Refining a minibinder against a RelE/StbE family toxin

The target is a RelE/StbE family addiction module toxin, or possibly one domain of it. Its binding site is mostly helical, with one residue contributed by a strand. All the structures and binding effects described here come from computational prediction, and none has been measured.

Target sequence: MAYEIIWQPRATNAAVRFLQEDPQGLAAVYEAVDALGEDPRPRGSFAFGSTDIRRLHVGDYRVLYVIEEAVIRIIVTSLGRVPG

Starting binder, 78 residues: MPESFFELLKEFDKKIKESVEKIINFLKEEVKKGNFEKTLRELKEYIKEQEKKGPSPTPTILLRFFLHLLKFYKEESQ

A model of the two together, with the target as the first chain:
């Protein structure tokens, strides 16, 4: 069963800013985040403090998200771009 | 040289960014005007038409992100 993906407002607002600067890069991010619904812990994702808090690497981007296993839900909490 | 390949690619990139900006502004304004349902229907229909052409490159993913943004701006307007 696929996880529901919910973006927090700060993550969506960051994505809008990145879309304006780097449309192709943000498209890759959105595609990778969408894929988390079927595979919440893919190869490019790493634990960030706990087993349920993850950081997904997509090119120069880093996506912080939380897996809520009990309700089959993923919360995208922030989006950043390195090096920074 | 009157125009280099590099310059043509820069102009392509500029047009993409300009189109993205126009679409973002359009989505915001349609929500403000009370046209959320109409805009949602039209965007979904357009996405469906594009997906009939087979898996497509970056533009189809961006269309799905615009759908996300339309819903996001609707939620913010409440």
């Amino acid at each position: 069963m696929a996880y529901e993906i919910i973006w927090q407002p700060r993550a969506t607002n960051a994505a809008v800013r990145f879309l304006q600067e780097d449309p192709q890069g943000l498209a890759a991010v959105y595609e990778a985040v969408d894929a988390l619904g079927e595979d919440p812990r893919p190869r490019g994702s790493f634990a960030f403090g706990s087993t349920d808090i993850r950081r997904l690497h997509v090119g120069d981007y880093r996506v912080l998200y939380v897996i809520e296993e009990a309700v089959i839900r993923i919360i995208v909490t922030s989006l950043g771009r390195v090096p920074g | 040289m009157p125009e280099s390949f590099f310059e043509l690619l820069k102009e392509f990139d500029k047009k993409i960014k300009e189109s993205v900006e126009k679409i973002i502004n359009f989505l915001k304004e349609e929500v403000k005007k009370g046209n959320f349902e109409k805009t949602l229907r039209e965007l979904k229909e357009y996405i469906k038409e594009q997906e009939k052409k087979g898996p497509s490159p970056t533009p189809t993913i961006l269309l799905r992100f615009f759908l996300h943004l339309l819903k996001f701006y609707k939620e913010e307007s409440q």

The site runs from Trp7 to Glu31 of the target, with the hydrophobic side chains of Ala15, Val16, Leu19, Pro23, Leu26 and Ala27 and the ring of Tyr30 set among polar residues. The binder meets it with its second and fourth helices. Every edit is made on the binder, and the starting design is at first the best design so far.

The first trial puts tyrosine in place of Val20 and isoleucine in place of both Leu62 and His68. Predicted affinity falls sharply, and no reliable complex emerges. Beforehand, Val20 touches target Leu19 and Pro23, Leu62 touches target Leu19 and Ala27, and His68 lies against target Trp7 while hydrogen bonding to Thr12 and Tyr30. Isoleucine cannot make those bonds and tyrosine may be too bulky, but the effects cannot be separated.

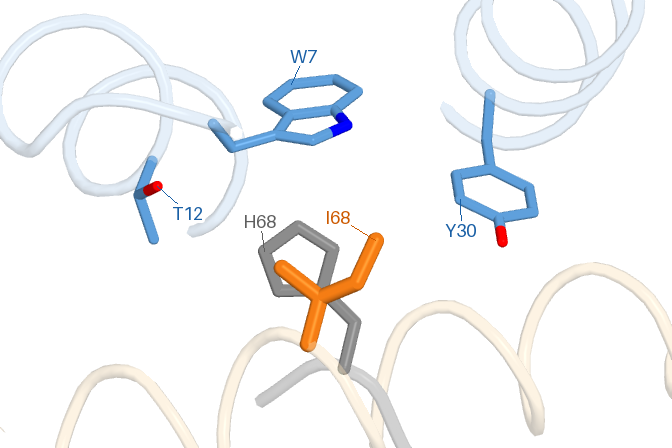
Isoleucine in place of binder His68, with the old side chain gray, the new one orange, and target Trp7, Thr12 and Tyr30 blue. Throughout, dashed lines are the polar contacts of just the one model drawn; the discussion ignores those that don't recur across predictions.

With arginine in place of His68 and leucine in place of Phe72, predicted binding is far weaker. The binder cannot be placed with confidence. In the starting design, the Phe72 ring covers target Pro9, Thr12 and Asn13, next to the patch held by binder His68. Removing both rings probably loosens this end of the interface.

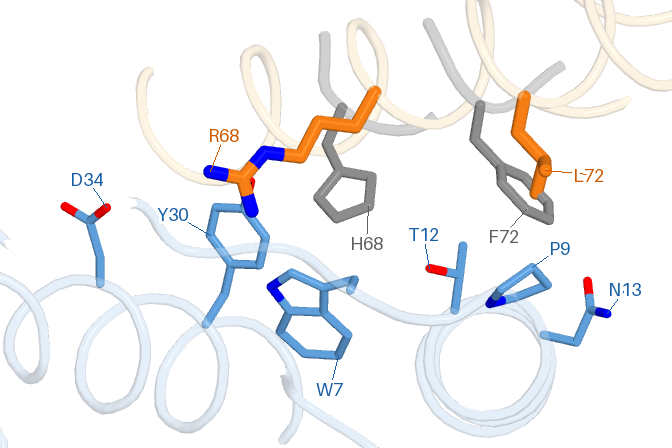
Arginine and leucine in place of binder His68 and Phe72, with target Trp7, Pro9, Thr12, Asn13 and Tyr30.

The next trial combines asparagine in place of Asp13, tyrosine in place of Ile61 and isoleucine in place of Arg64. Predicted affinity falls. Ile61 rests against target Ala27, Tyr30 and Glu31, whereas the tyrosine leaves Ala27 and hydrogen bonds to target Asp34. Binder Ile64 meets target Tyr30 more fully than the arginine does, and position 13 stays out of steady contact. Binder Leu62 also loses target Ala27, so the new contacts may come at the cost of a close fit there.

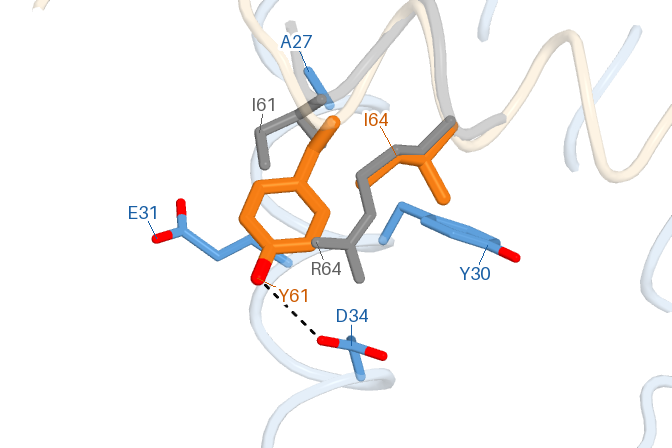
Tyrosine and isoleucine in place of binder Ile61 and Arg64, with target Ala27, Tyr30, Glu31 and Asp34.

Leucine in place of Phe65 leaves predicted affinity about the same, and the edit is not kept. The phenylalanine reaches target Ala15, Leu19, Leu26 and Tyr30, while leucine retains only Leu19 and Tyr30. A smaller hydrophobic side chain apparently covers enough of this patch.

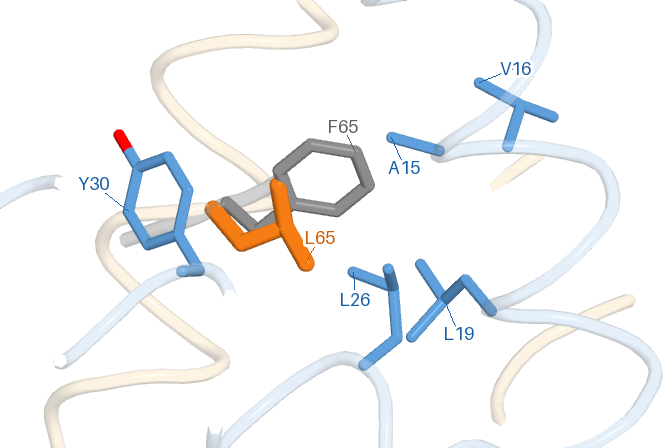
Leucine in place of binder Phe65, with target Ala15, Leu19, Leu26 and Tyr30.

Asparagine in place of Ile24, together with glutamate in place of Phe65, makes predicted binding much weaker. No dependable bound structure results. Ile24 ordinarily touches target Gln20, and its loss may contribute. The likelier cause is that glutamate brings a charge into the hydrophobic patch, where it would have to shed water without finding a partner.

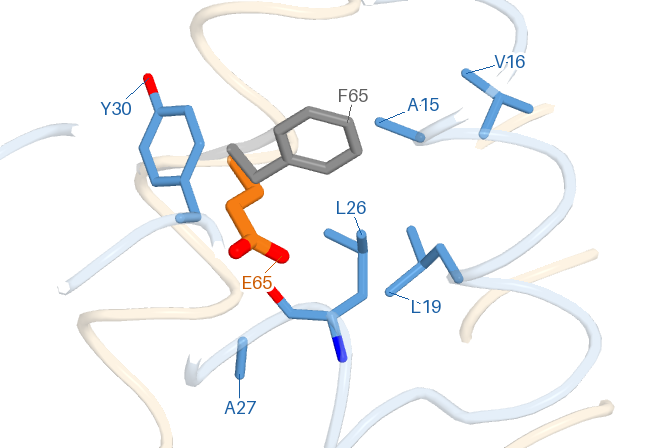
Glutamate in place of binder Phe65, laid onto the earlier design's pose, with target Ala15, Leu19, Leu26 and Tyr30.

With threonine in place of Ile61, predicted affinity rises, and this becomes the best design so far. Threonine keeps the contacts with target Ala27, Tyr30 and Glu31 and adds a hydrogen bond to Glu31. Binder Leu62 also gains contact with target Pro23. Branched like isoleucine, but smaller and bearing a hydroxyl, threonine seems well suited to this partly polar edge of the site.

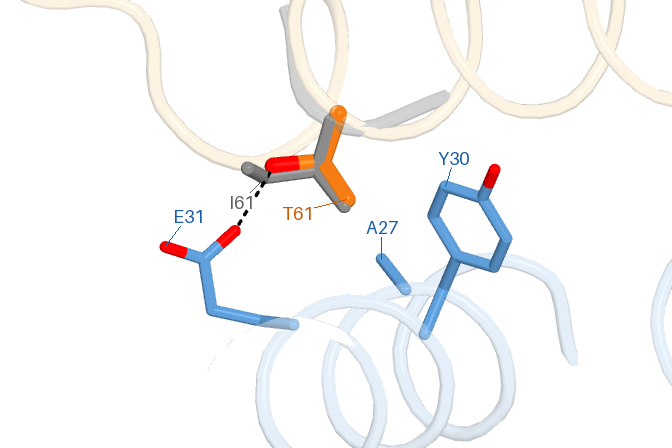
Threonine in place of binder Ile61, with target Ala27, Tyr30 and Glu31.

On the Thr61 design, glutamate in place of Val20 and glutamine in place of Arg64 cause a steep fall in predicted affinity. The binder's position becomes uncertain. Before the edits, Val20 sits against target Leu19 and Gln20, while Arg64 only grazes target Tyr30. A charge beside the target's leucine is therefore the more plausible problem.

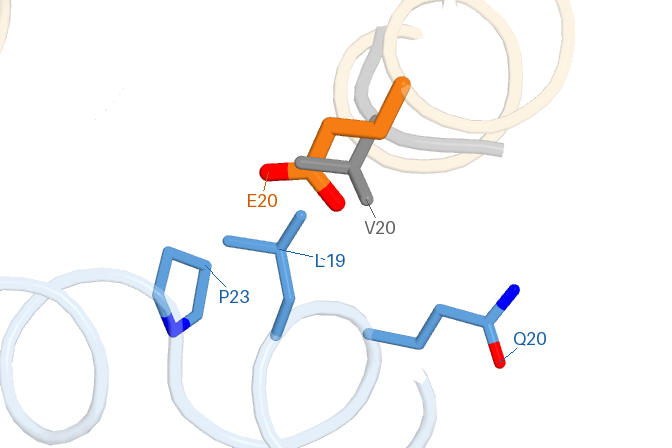
Glutamate in place of binder Val20, with target Leu19, Gln20 and Pro23.

Alanine in place of Val20 gives weaker predicted binding. The shorter side chain still touches target Leu19 but loses Gln20. Although binder Ile24 now reaches target Leu19, binder Thr61 loses its hydrogen bond to target Glu31, and binder Leu62 loses target Pro23. The cost may lie partly in this resettling of the interface.

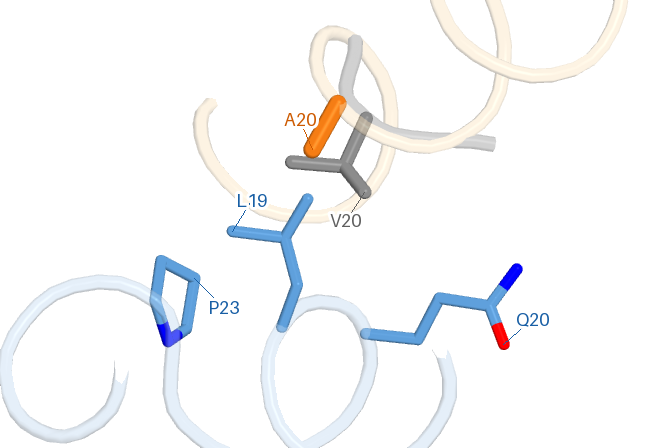
Alanine in place of binder Val20, with target Leu19, Gln20 and Pro23.

Next come leucine in place of Phe66, isoleucine in place of Leu69 and serine in place of Tyr73. Predicted affinity falls a long way. Position 69 keeps its contact with target Val16, but position 66 loses target Leu19 and position 73 loses a faint contact with Val16. Binder Ile24 also parts from target Gln20. Removing two aromatic rings and adding a beta-branched residue may unsettle the fourth helix as well as thinning the interface.

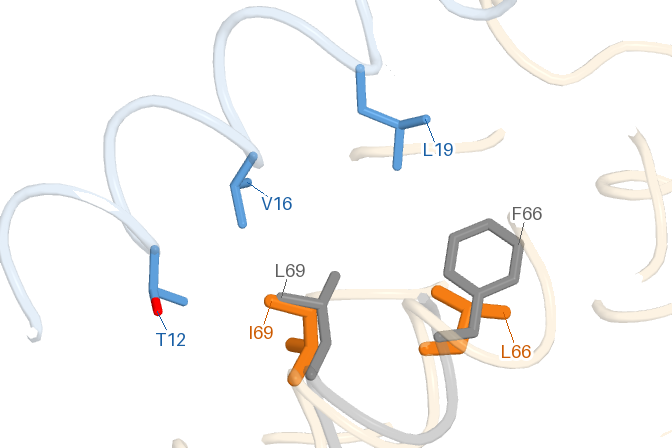
Leucine and isoleucine in place of binder Phe66 and Leu69, with target Thr12, Val16 and Leu19.

With glutamine in place of Val20, predicted binding is far weaker. The glutamine touches target Leu19 and Pro23 instead of Leu19 and Gln20. Elsewhere, binder Lys17 and Ile24 lose target Pro23 and Gln20 respectively, and the hydrogen bond from binder Thr61 to target Glu31 disappears. This single edit suggests that a long polar side chain fits poorly here even without a charge.

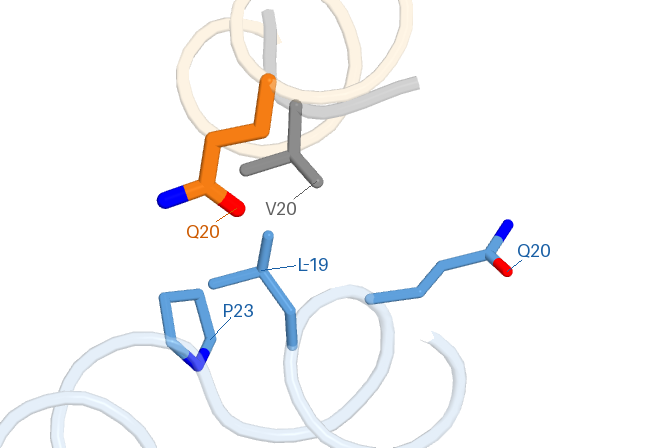
Glutamine in place of binder Val20, with target Leu19, Gln20 and Pro23.

Phenylalanine in place of Leu62 lowers predicted affinity. Both side chains touch target Leu19, Pro23 and Ala27. Binder Lys17 gains a hydrogen bond to the backbone of target Glu21, but binder Phe66 loses target Leu19. The larger ring reaches no new partner and may crowd its neighbors.

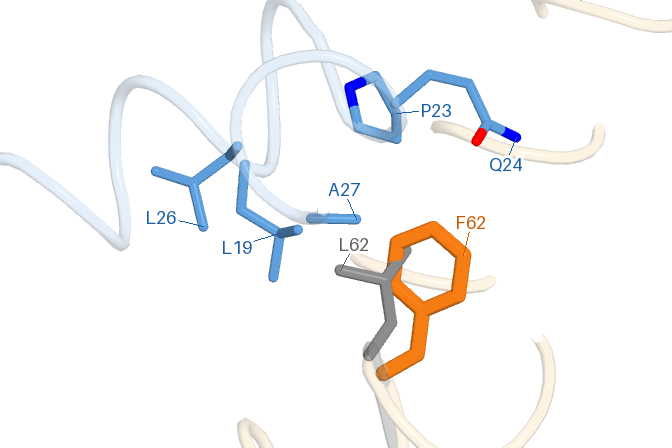
Phenylalanine in place of binder Leu62, with target Leu19, Pro23 and Ala27.

The following trial puts arginine in place of Pro57 and lysine in place of Arg64. Predicted binding is stronger, and both edits join Thr61 in the best design so far. Loop position 57 has no stable target contact before or after, and position 64 still only brushes target Tyr30. However, binder Ser56 takes over from Thr61 in hydrogen bonding to target Glu31, binder Lys17 bonds to the backbone of target Glu21, and binder Ile24 loses target Gln20. Removing the rigid proline may let the loop bring Ser56 into reach, though neither edit is tested alone.

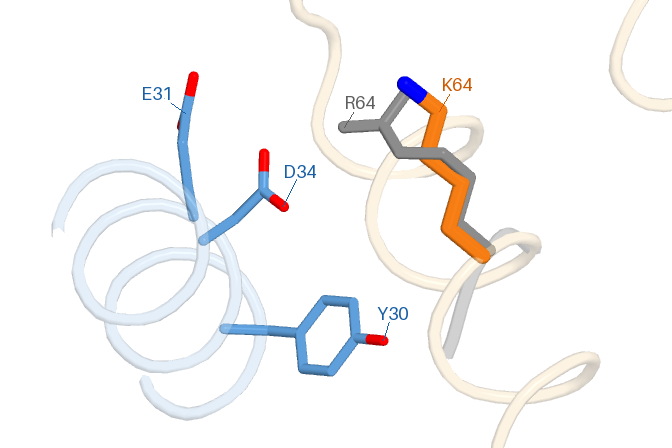
Lysine in place of binder Arg64, with target Tyr30, Glu31 and Asp34.

With valine in place of Leu8, predicted affinity falls sharply. Neither side chain makes lasting contact with the target from this position in the first helix. Yet binder Ser56 loses its bond to target Glu31 and binder Leu62 loses target Pro23, while binder Ile24 and His68 gain contact with target Gln20 and Tyr30 respectively. Valine is shorter and less favorable in helices, so the effect probably passes through the binder's own fold.

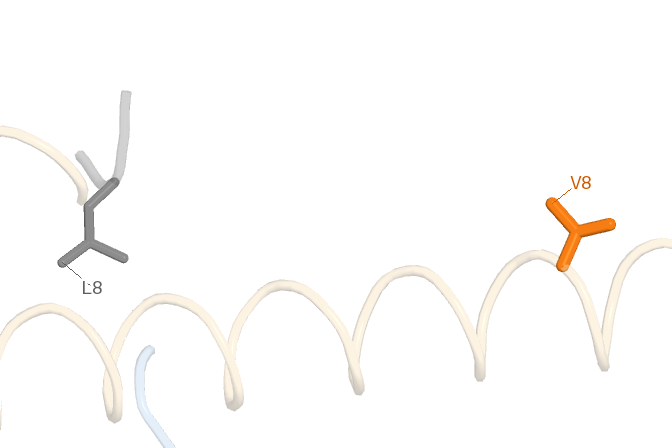
Valine in place of binder Leu8, with the old binder laid onto the new pose.

Valine in place of Asp13, glycine in place of Ser19 and lysine in place of Glu21 together raise predicted affinity. All three are carried into the best design so far. None of these binder positions holds a steady contact with the target before or after, so the contacts do not explain the gain.

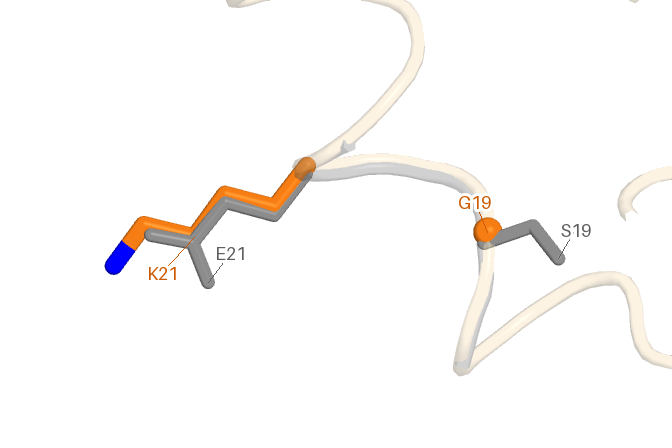
Glycine and lysine in place of binder Ser19 and Glu21, with no target residue near enough to draw.

Alanine in place of Val20, now paired with glutamate in place of Thr58, leaves predicted binding essentially unchanged. Neither edit is kept. Like the threonine, the glutamate lies against target Gln24 and hydrogen bonds to it, in this case to its backbone. Alanine again loses target Gln20, while binder Ile24 gains target Val16 and Leu19, which may compensate.

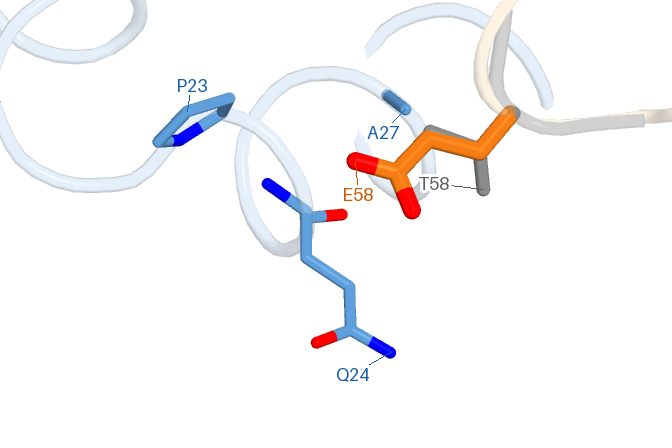
Glutamate in place of binder Thr58, with target Pro23, Gln24 and Ala27.

With threonine in place of Ser4 and alanine in place of Val20, predicted affinity holds about level, and the best design so far stands. Position 4 has no stable target contact either way, and alanine keeps only target Leu19. Its earlier penalty may depend on the surrounding design, which no longer has the Thr61 hydrogen bond to lose, although the accompanying edits leave this uncertain.

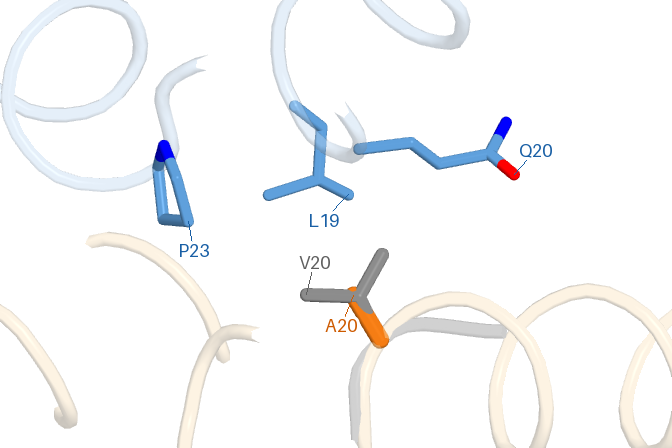
Alanine in place of binder Val20, beside target Leu19, Gln20 and Pro23.

Arginine in place of both Lys64 and Phe65 makes predicted binding far weaker. No trustworthy arrangement of the two proteins is found. Lys64 only skims target Tyr30, and earlier designs accommodate arginine there, so position 65 is the likelier source. The hydrophobic patch around target Leu19 and Leu26 appears to suit a positive charge no better than a negative one.

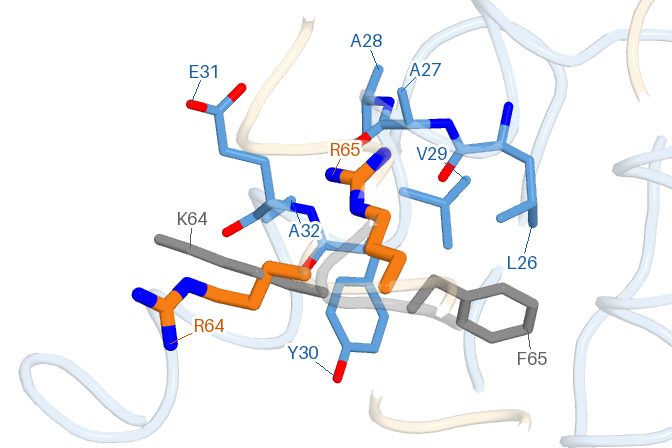
Arginine in place of binder Lys64 and Phe65, laid onto the earlier design's pose, with target Leu26, Ala27, Tyr30 and Glu31.

Another trial puts valine in place of Thr58 and lysine in place of Leu62, and predicted affinity falls steeply. Position 58 loses target Gln24, position 62 loses target Leu19, Pro23 and Ala27, and the binder shifts. Target Leu19 now meets binder Phe12 and Ile16 instead of Val20 and Phe66, and a new salt bridge from binder Lys64 to target Asp34 does not make up the loss. The charge at position 62 plausibly drives that part of the helix off the hydrophobic surface.

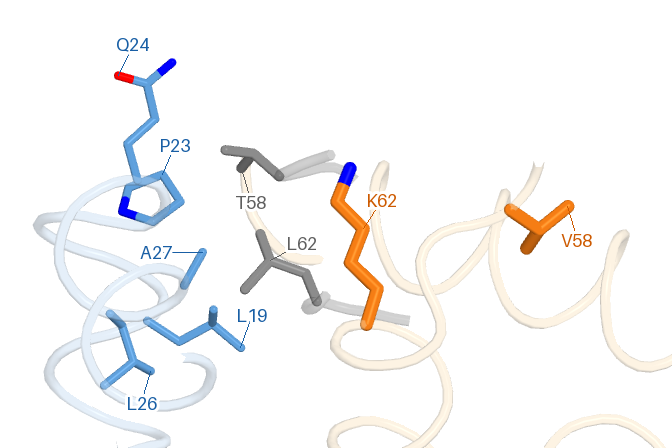
Valine and lysine in place of binder Thr58 and Leu62, with target Leu19, Pro23, Gln24 and Ala27.

Leucine in place of Phe66, on its own, makes little difference to predicted affinity and is not kept. The contact with target Leu19 disappears, but other binder residues still cover that side chain. The large loss seen when this edit accompanies Ile69 and Ser73 therefore probably comes from those edits or from the combination.

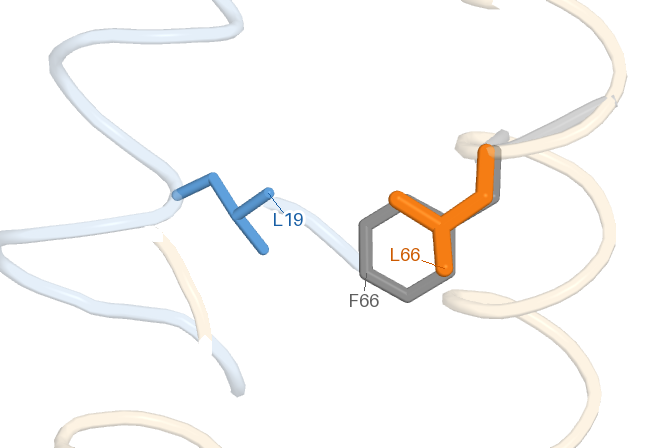
Leucine in place of binder Phe66, with target Leu19.

The best design overall differs from the start by Val13, Gly19, Lys21, Arg57, Thr61 and Lys64. Its predicted binding is far stronger than that of the starting design, and its interface is modelled with confidence.

Final binder: MPESFFELLKEFVKKIKEGVKKIINFLKEEVKKGNFEKTLRELKEYIKEQEKKGPSRTPTTLLKFFLHLLKFYKEESQ

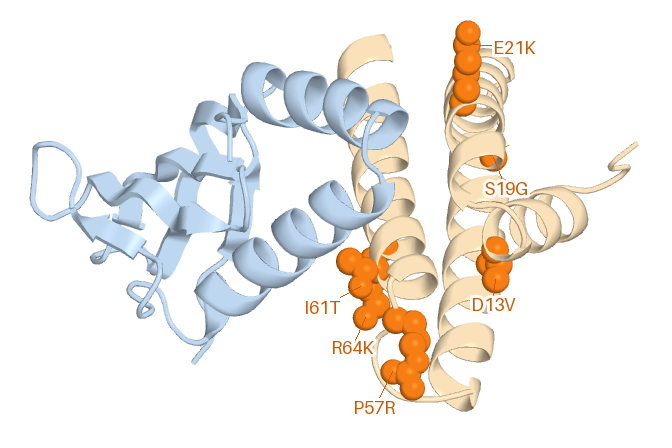
The whole final complex, with the target pale blue, the binder pale orange and the side chains that differ from the start as orange spheres.

Against this target, the predictions favor a hydrophobic center built from binder positions 20, 62 and 65, all meeting target Leu19. Position 20 suits a compact nonpolar residue, with valine more dependable than alanine. Position 62 prefers leucine to phenylalanine, while position 65 and its neighbor 66 accept either. Binder Ile16 and Lys17 cover target Pro23, and binder His68, Leu69 and Phe72 extend the interface over the target from Trp7 to Val16. The latter three are best retained, though they are changed only in combinations.

At the polar edge, the predictions favor threonine at binder position 61 and hydrogen bond partners for target Gln24 and Glu31, supplied here by binder Thr58 and Ser56. They argue against charges at binder positions 20, 62 and 65, against long or bulky side chains at 20, and against trading binder Leu8 for valine, even though it makes no steady contact with the target.